A binder for this site on bacterial 4a-hydroxytetrahydrobiopterin dehydratase has to cover a largely helical surface where nonpolar side chains lie among amides and charges. Burying the nonpolar groups is favorable, but polar groups buried with them need partners to replace the water they lose. The binding outcomes below are computed from predicted structures, and neither has been checked by experiment.

Target: MVMTKEEIEKELSQIKNWYYDGKHIVRDIETKNFKETMIIVNLIAGISEAHFHHPDVEFGYKRIKIKLMTHSENGITEKDIKLAKDLENFMGKILQR

Starting antibody Fv: VH: QVQLVQSGAEVKKPGSSVKVSCKASGGSLFNHRVSWVRQAPGQGLEWMGWIIQFFGLTNYAQKFQGRVIITADESSNTAYMELNSLKSEDTAVYYCAKRPFDFFFFGEDEDEDDVIIWGQGTMVTVSS VL: DIVLTQTPLSLPVSLGDQASISCRSSQSLQDGRGNNYLHWYLQKPGQSPKLLIYKASNRASGVPDRFSGSGSGTDFTLKISRVEAEDLGVYFCSQDNLLKPQTFGAGTKLELK

Structure prediction before any mutation:
């Protein structure tokens, strides 16, 4: 079920570093080097596949942008929120070192 | 082909710590998930946590959070599980188990990547 | 946590019998790709668990074809078409994926009548 902006922002207040841009929920990540970038990209791929729900991911030398929405619903659903929570949990363990 | 060999049995006092090793031969642990599972005498199996060394990532069962430390050493191809503040209820056989994880770069064929291998087990007895 | 309920807990058989063991999960174990993350093990006294069936229906290497697994979602079955003496022991199911705590069924003791 597609969430309202207010519902989205309530959910995002429970996870840090994610924001709603009007279309996607978004996570911007700065990494220490390209090796860390690729480690995080691989982790995103694995967690997303475990959910069978997939973000758009842009990455460069030391930056990653994760964009989530439910394309079949043309909006943000609980699938997006659940995946974002898992991504943040596991990425946070890597990024805090 | 791949084998996991664990360290020998240990007898410990309550309040002390134990560190069990799990050495792999015939394949690397680095890019695999290594899980630790225990079995108290006459009881079922209980998951403790896992490590994926490639990611430097650990995940612990809530019951053991704060008491368990799972690590790995790539150069010796060995994983470790340390359990602190031991109680008599921690008396059990401790197993390591290895399975591939489902990431595009390491395991594109899930059927081949889901082979699960167990170590022989390490008996840890906690008694006064 | 995902609860796995095995039935029966004890299964007396004669050699040559067909045996059937059920594992029911409190949550679906099927992912969006159709994989069912349910595995079957045999544990003999004094030994580590041995993998028999992975992802509900795939036999592990070296496992005789008299073992078969079936089911999806929440209901899974292990069958042994003709029980042999080497098949006696405790069978358990387990669910295991990256994101959730691994859990195990309580076990089914396959024993001679």
């Amino acid at each position: 079920m597609v969430m309202t902006k207010e519902e989205i922002e309530k959910e995002l207040s429970q996870i840090k570093n994610w924001y709603y841009d009007g279309k996607h929920i978004v996570r911007d990540i700065e990494t220490k080097n390209f090796k860390e970038t690729m480690i995080i990209v691989n982790l995103i791929a694995g967690i997303s596949e475990a959910h069978f729900h997939h973000p758009d991911v842009e990455f460069g030398y030391k930056r990653i942008k994760i964009k989530l929405m439910t394309h079949s619903e043309n909006g943000i659903t609980e699938k997006d929120i659940k995946l974002a929570k898992d991504l943040e949990n596991f990425m946070g363990k890597i990024l805090q070192r | 082909q791949v084998q996991l060999v664990q360290s020998g049995a240990e007898v410990k006092k309550p309040g002390s710590s134990v560190k069990v090793s799990c050495k792999a031969s015939g394949g690397s642990l680095f890019n695999h998930r290594v899980s630790w599972v225990r079995q108290a005498p006459g009881q079922g199996l209980e998951w403790m946590g896992w490590i994926i060394q490639f990611f430097g990532l650990t995940n612990y069962a809530q019951k053991f959070q704060g008491r368990v430390i799972i690590t790995a050493d790539e150069s010796s191809n060995t994983a470790y599980m340390e359990l602190n503040s031991l109680k008599s209820e921690d008396t059990a056989v401790y197993y390591c188990a290895k399975r591939p994880f489902d990431f595009f770069f390491f395991g594109e064929d899930e059927d081949e990547d889901d082979v699960i291998i167990w170590g022989q087990g390490t008996m840890v007895t906690v008694s006064s | 946590d995902i609860v796995l309920t095995q039935t029966p807990l004890s299964l007396p058989v004669s050699l040559g019998d067909q045996a059937s063991i059920s594992c029911r999960s409190s949550q679906s174990l099927q992912d969006g790709r159709g994989n069912n993350y349910l595995h079957w093990y045999l544990q003999k006294p004094g030994q580590s668990p041995k993998l028999l069936i992975y992802k509900a229906s795939n036999r592990a290497s070296g496992v005789p074809d008299r073992f078969s697994g079936s089911g999806s979602g929440t209901d899974f079955t292990l069958k042994i078409s003709r029980v042999e003496a080497e098949d006696l022991g405790v069978y358990f199911c387990s669910q295991d994926n990256l994101l959730k705590p691994q859990t195990f069924g309580a076990g089914t003791k396959l024993e001679l009548k």

HC and LC mark the binder's heavy and light chains, and unmarked residues belong to the target. Numbering is sequential along each chain. Each mutant is made from, and compared with, the best design so far, called the reference.

## HC Phe54Tyr and HC Asp102Pro

In the model, the HC Phe54Tyr and HC Asp102Pro mutant looks like an improvement. In CDR-H2, HC Phe54 only grazes Ile39, whereas tyrosine rests against Ile39 and Asn42 and hydrogen-bonds to the latter. In CDR-H3, proline brushes Gly46 just as aspartate does, while HC Phe101 gains contact with Gly46 and HC Phe105 with Val41. The hydroxyl may suit the Asn42 amide and proline may stiffen the loop, but their contributions cannot be separated here. Both edits enter the reference.

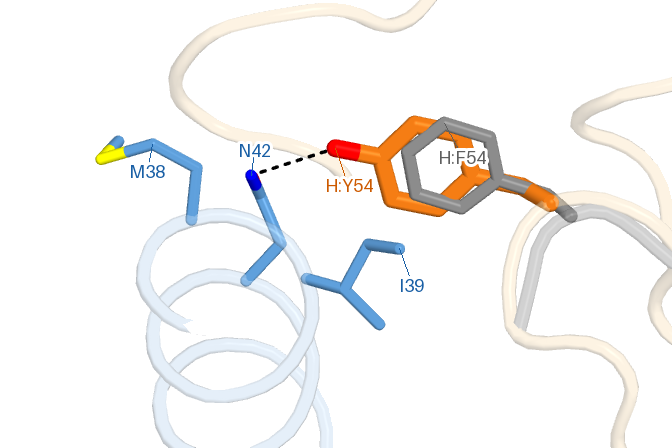
HC Phe54Tyr beside Met38, Ile39 and Asn42, with the old side chain gray, the new one orange and target residues blue. Dashes in these pictures mark polar contacts in a single prediction; the discussion ignores those that don't recur across predictions.

## HC Gly56His

In the HC Gly56His variant, the predicted hold on the target is about the same. This CDR-H2 position keeps its backbone hydrogen bond to Arg97, and the added ring lies against that arginine to no evident benefit. Glycine stays.

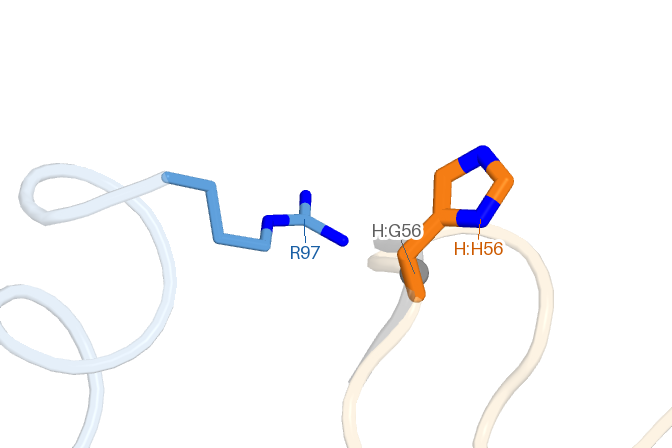
HC Gly56His next to Arg97.

## HC Trp50Met and HC Phe55Val

HC Trp50Met with HC Phe55Val brings a large predicted loss in complex formation. In the reference, these CDR-H2 rings cover Phe90 (HC Trp50) and Asn42 and Leu43 (HC Phe55). The mutant cannot be placed reliably on the target, so its contacts are unknown. Smaller side chains plausibly leave too little nonpolar surface, though either edit could be responsible. Neither is kept.

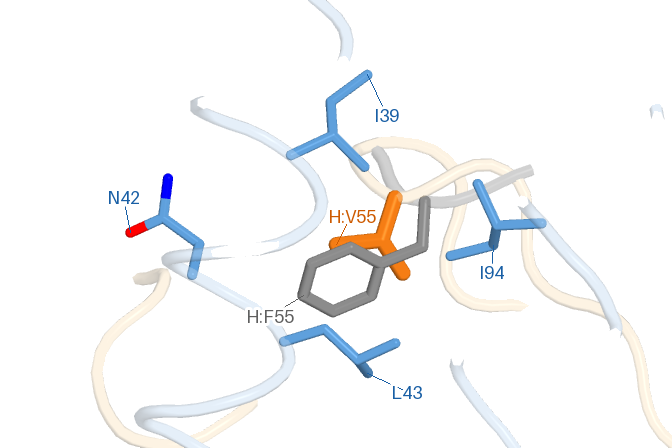
HC Phe55Val with Ile39, Asn42, Leu43 and Ile94.

## HC Phe55Leu and HC Phe101Pro

HC Phe55Leu together with HC Phe101Pro probably impairs binding, the model predicts. Leucine makes a backbone hydrogen bond to Arg97 but gives up the ring's contacts with Asn42 and Leu43, and proline loses the contact with Gly46. HC Phe103 takes over at Gly46 and LC Leu99 reaches Ala50, but HC Tyr54 loses its packing and hydrogen bond. The two rings may help seat their neighbors, and both stay.

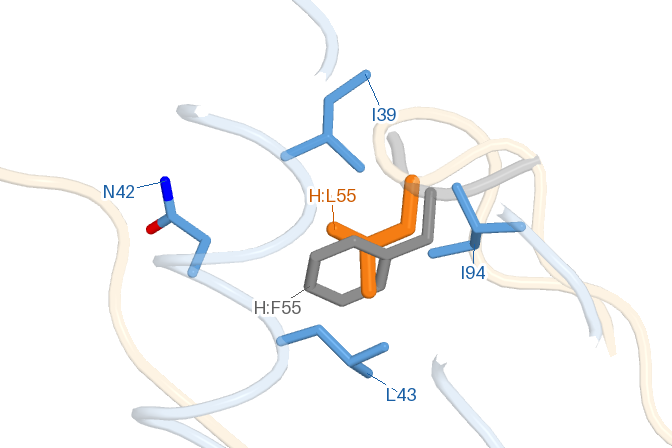
HC Phe55Leu near Ile39, Asn42, Leu43 and Ile94.

## HC Tyr54His and LC Gly32Ser

With HC Tyr54His and LC Gly32Ser, computed affinity goes down. Histidine merely skims Asn42, without tyrosine's hydrogen bond or its contact with Ile39. In CDR-L1, serine turns a glancing contact with Phe52 into a hydrogen bond to its backbone, and HC Leu57 reaches Leu43. These gains apparently do not cover the cost of the shorter ring, and the pair is dropped.

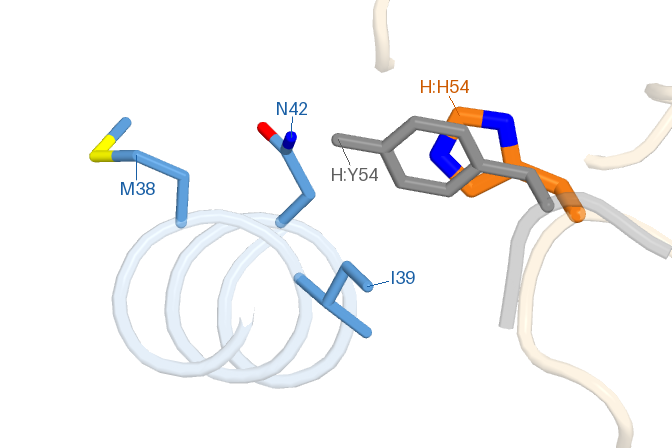
HC Tyr54His with Met38, Ile39 and Asn42.

## HC Tyr54Asn

The predicted affinity of the HC Tyr54Asn variant comes out far behind the reference. The model finds no dependable binding arrangement, and this lone edit shows how much the position matters. Asparagine can form hydrogen bonds, but probably lacks the reach and flat surface that tyrosine offers Ile39 and Asn42. Tyrosine stays.

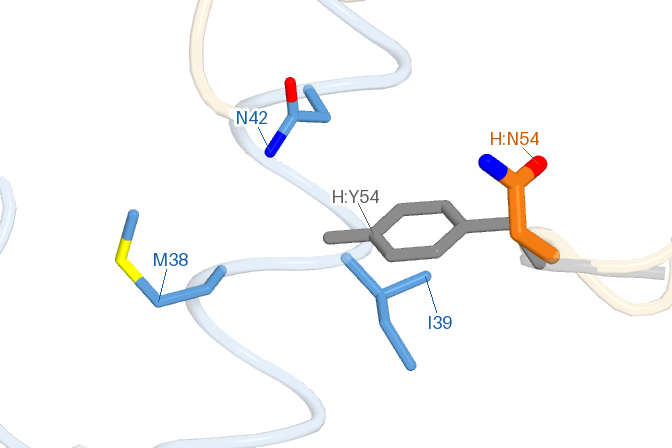
HC Tyr54Asn beside Met38, Ile39 and Asn42.

## HC Phe55Met and HC Gly56Ser

In the model, the HC Phe55Met and HC Gly56Ser mutant looks like a wash. Methionine preserves contact with Asn42 and Leu43 and adds Ile39, suggesting that a long, flexible nonpolar chain can stand in for the ring. Serine loses the backbone bond to Arg97, HC Tyr54 loses its hydrogen bond, and LC Leu99 trades Phe90 for Ala50 and Asp86. Gains and losses may cancel, and the reference stands.

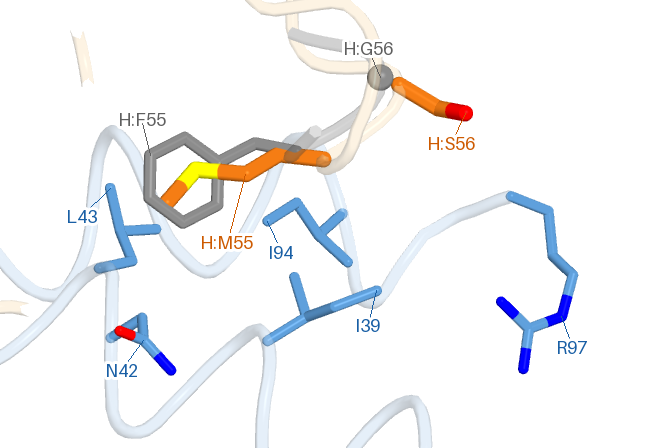
HC Phe55Met and HC Gly56Ser with Ile39, Asn42, Leu43, Ile94 and Arg97.

## HC Phe103Gly and LC Leu99Phe

In the variant with HC Phe103Gly and LC Leu99Phe, the modelled hold is essentially unchanged. HC Phe103 only brushes Asn42, so its ring may be little missed, although HC Phe104 comes off Ala45. Glycine itself just grazes Ala45. In CDR-L3, the new phenylalanine keeps leucine's contact with Phe90 and exchanges Ile47 for Ala50. Neither edit is adopted.

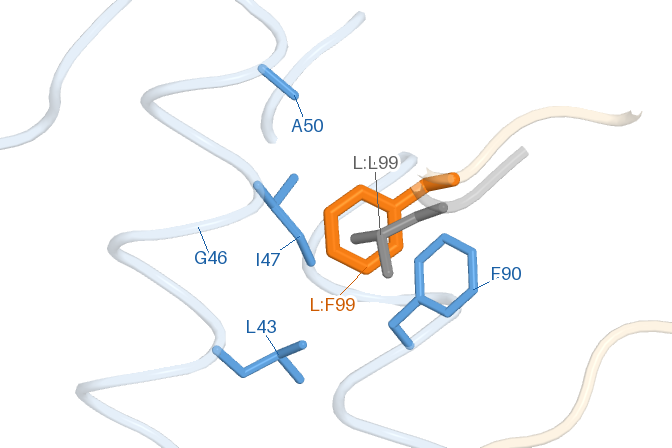
LC Leu99Phe among Leu43, Gly46, Ile47, Ala50 and Phe90.

## HC Asn31Tyr and HC Phe103Ile

HC Asn31Tyr with HC Phe103Ile brings a predicted gain in complex formation. The CDR-H1 position has no lasting target contact with either side chain, isoleucine skims Asn42 as phenylalanine does, and HC Phe105 loses Val41. The contacts do not explain the gain. Both edits are carried forward.

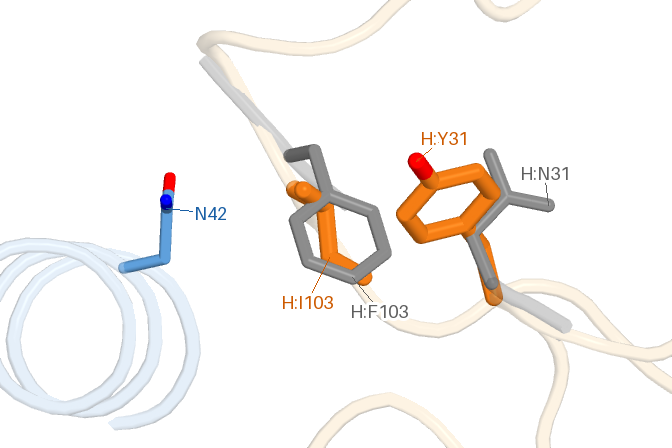
HC Phe103Ile and HC Asn31Tyr, shown with Asn42.

## HC Ile103Met

HC Ile103Met probably improves binding, according to the prediction. Methionine settles against Asn42, which isoleucine hardly reaches. HC Pro102 gains a backbone-to-backbone hydrogen bond with Gly46, and HC Phe104 gains contact with Val41 and a backbone bond to Asn42. HC Phe104 also leaves Glu49, and HC Leu57 leaves Phe90. The unbranched chain may let CDR-H3 lie closer along the helix. This mutant becomes the reference.

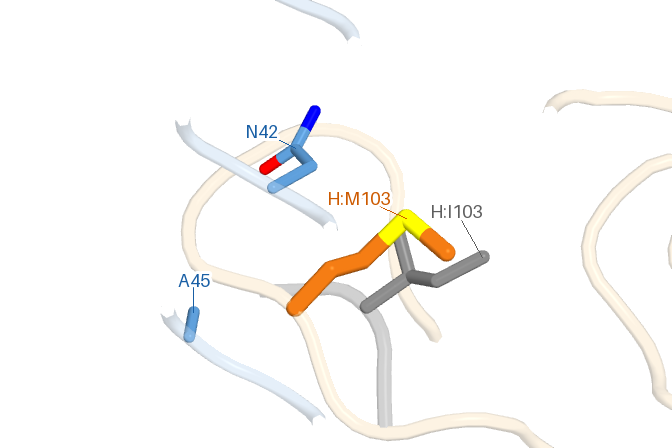
HC Ile103Met beside Asn42 and Ala45.

## HC Glu110Asp and LC Lys100Tyr

With HC Glu110Asp and LC Lys100Tyr, computed affinity is about flat. Neither acid at the CDR-H3 position engages the target, nor does LC Lys100. Tyrosine lies against Asp86 and Phe90 and hydrogen-bonds to Asp86, perhaps only repaying the cost of taking water from that carboxylate. The reference is unchanged.

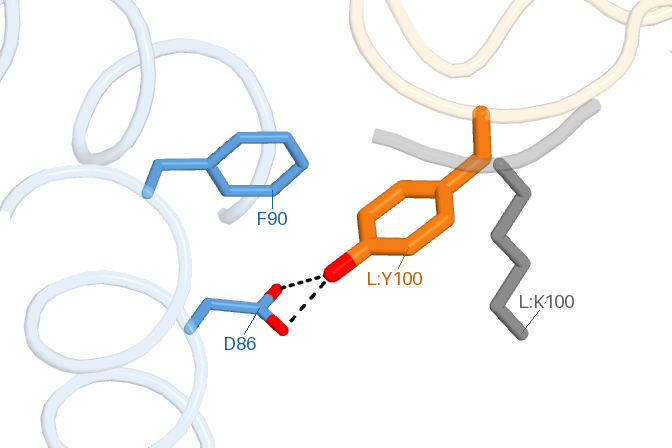
LC Lys100Tyr with Asp86 and Phe90.

## HC Gly56Glu and HC Phe104Thr

The predicted affinity of the HC Gly56Glu and HC Phe104Thr variant comes out behind. Glutamate keeps the backbone bond to Arg97 and adds a salt bridge. Threonine, however, only grazes Ala45, whereas phenylalanine covers Val41 and Ala45 and bonds to Asn42 through its backbone. HC Pro102 loses its Gly46 bond and Glu49 contact, and HC Phe105 loses Met38. A loosened CDR-H3 likely outweighs the new ion pair, and both edits are discarded.

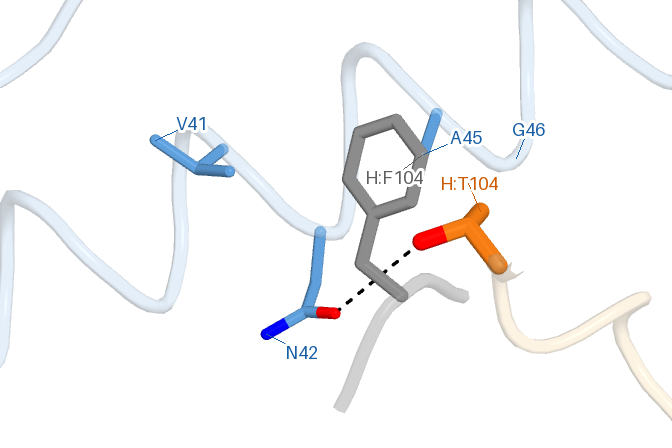
HC Phe104Thr with Val41, Asn42, Ala45 and Gly46.

## HC Tyr54Phe and HC Met103Phe

In the model, the HC Tyr54Phe and HC Met103Phe mutant looks like a long step backward. HC Phe54 still covers Ile39 and Asn42 but has no hydroxyl to bond with. HC Phe103 keeps contact with Asn42, yet HC Pro102 loses its Gly46 bond and Glu49 contact, and HC Leu57 shifts from Ile94 to Phe90. The missing hydroxyl, the bulkier CDR-H3 residue or both may be to blame. Neither edit is kept.

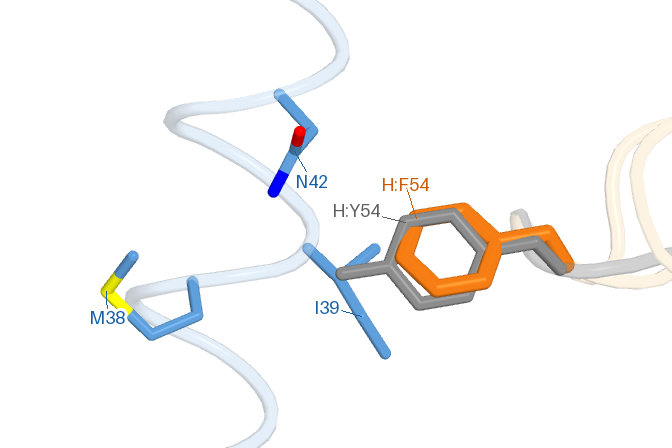
HC Tyr54Phe beside Met38, Ile39 and Asn42.

## HC Phe55Leu and HC Phe104Tyr

In the variant with HC Phe55Leu and HC Phe104Tyr, the predicted hold is much weaker. In the reference, HC Phe55 spans Ile39, Asn42 and Leu43, and HC Phe104 covers Val41 and Ala45. The mutant yields no trustworthy complex to compare. Leucine features in an earlier loss too, but a hydroxyl near that nonpolar patch could also hurt. Both phenylalanines stay.

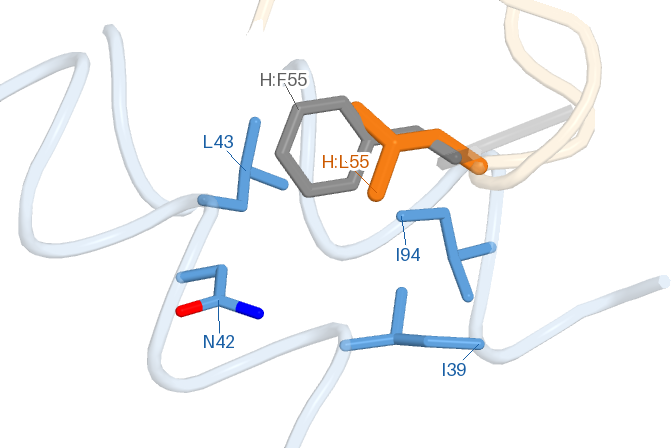
HC Phe55Leu with Ile39, Asn42, Leu43 and Ile94.

## HC Tyr54Phe and LC Leu98Thr

HC Tyr54Phe with LC Leu98Thr brings a large predicted loss in complex formation. Phenylalanine keeps contact with Asn42 but loses the hydrogen bond and Ile39, and in CDR-L3 threonine scarcely reaches Ala50, which leucine covers. HC Pro102 loses its Gly46 bond and HC Met103 leaves Asn42, while HC Thr58 and HC Asn59 gain bonds to Lys93. A second large loss without the hydroxyl suggests that it matters, although neither mutant isolates it. The pair is dropped.

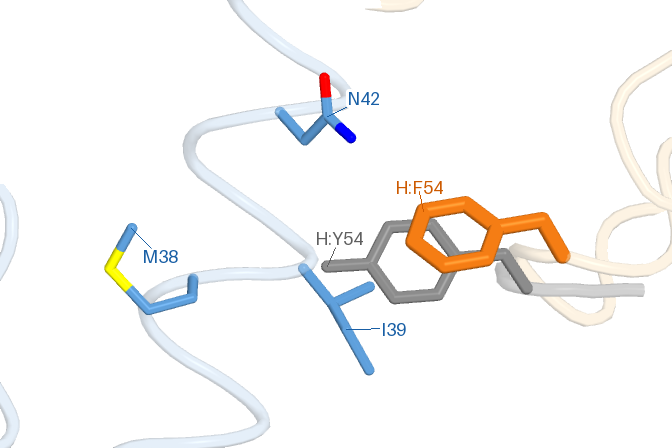
HC Tyr54Phe near Met38, Ile39 and Asn42.

## HC Gly56Leu and LC Leu99Phe

HC Gly56Leu together with LC Leu99Phe is predicted to impair binding severely. Leucine loses glycine's backbone bond and only brushes Arg97. HC Tyr54 and HC Phe55 come off Ile39 and HC Leu57 off Ile94, though HC Asn59 bonds to Lys93. LC Phe99 keeps Ile47 and Phe90 and adds Leu43. Since that ring is tolerated in an earlier pairing, suspicion falls on HC Leu56 displacing CDR-H2, but bulk alone cannot explain it, as histidine fits there. Neither edit is adopted.

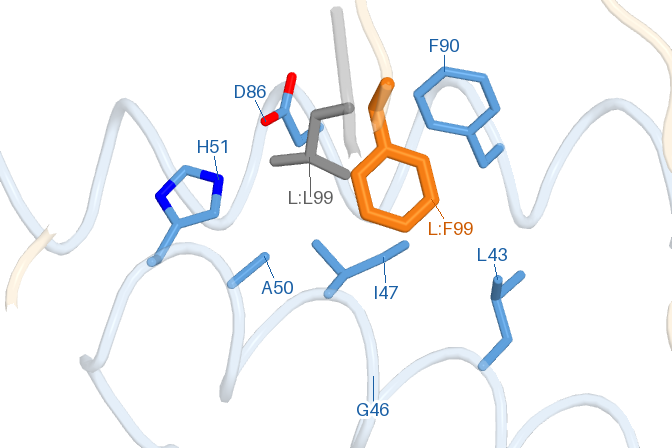
LC Leu99Phe with Leu43, Gly46, Ile47, Ala50, His51, Asp86 and Phe90.

## What the predictions favor

The best design is the HC Ile103Met mutant, which differs from the start by HC Asn31Tyr, Phe54Tyr, Asp102Pro and Phe103Met. Its predicted binding is far better than the start's, with moderate confidence in the modelled interface.

Final design: VH: QVQLVQSGAEVKKPGSSVKVSCKASGGSLFYHRVSWVRQAPGQGLEWMGWIIQYFGLTNYAQKFQGRVIITADESSNTAYMELNSLKSEDTAVYYCAKRPFPMFFFGEDEDEDDVIIWGQGTMVTVSS VL: DIVLTQTPLSLPVSLGDQASISCRSSQSLQDGRGNNYLHWYLQKPGQSPKLLIYKASNRASGVPDRFSGSGSGTDFTLKISRVEAEDLGVYFCSQDNLLKPQTFGAGTKLELK

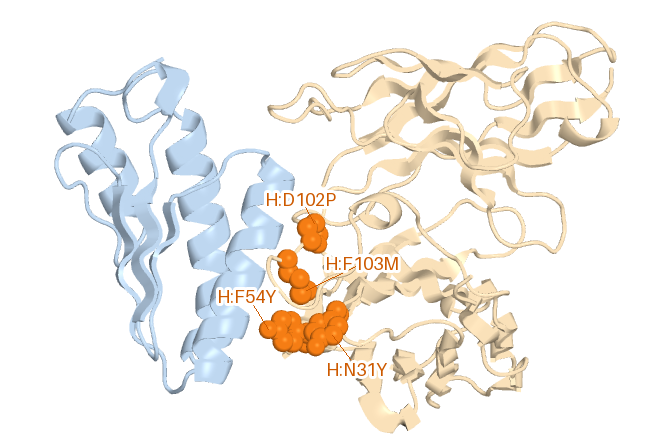
The whole final complex, with the target pale blue, the binder pale orange and side chains that differ from the start as orange spheres.

The predictions favor broad nonpolar cover of the helix from Met38 to Ala50, with hydrogen bonds to Asn42 and Gly46. At HC 54 they favor tyrosine, which both covers and bonds to Asn42, and at HC 55 phenylalanine, with methionine possibly tolerated. In CDR-H3, flexible HC Met103 does better than isoleucine, in a stretch where HC Pro102 bonds to Gly46 and phenylalanines at HC 101, 104 and 105 line the helix. HC Trp50 and the LC leucines at 98 and 99 cover Phe90, Ala50 and Ile47, while LC Arg33 pairs with Glu49.

The predictions argue against shortening HC Tyr54 or removing its hydroxyl and, on evidence from paired edits only, against leucine or valine at HC 55, leucine at HC 56, and small polar residues at HC 104 or LC 98. Extra contacts with Arg97, Asp86, Lys93 or Phe52 bring no net predicted gain in these mutants, and are not worth trading for the fit around Asn42.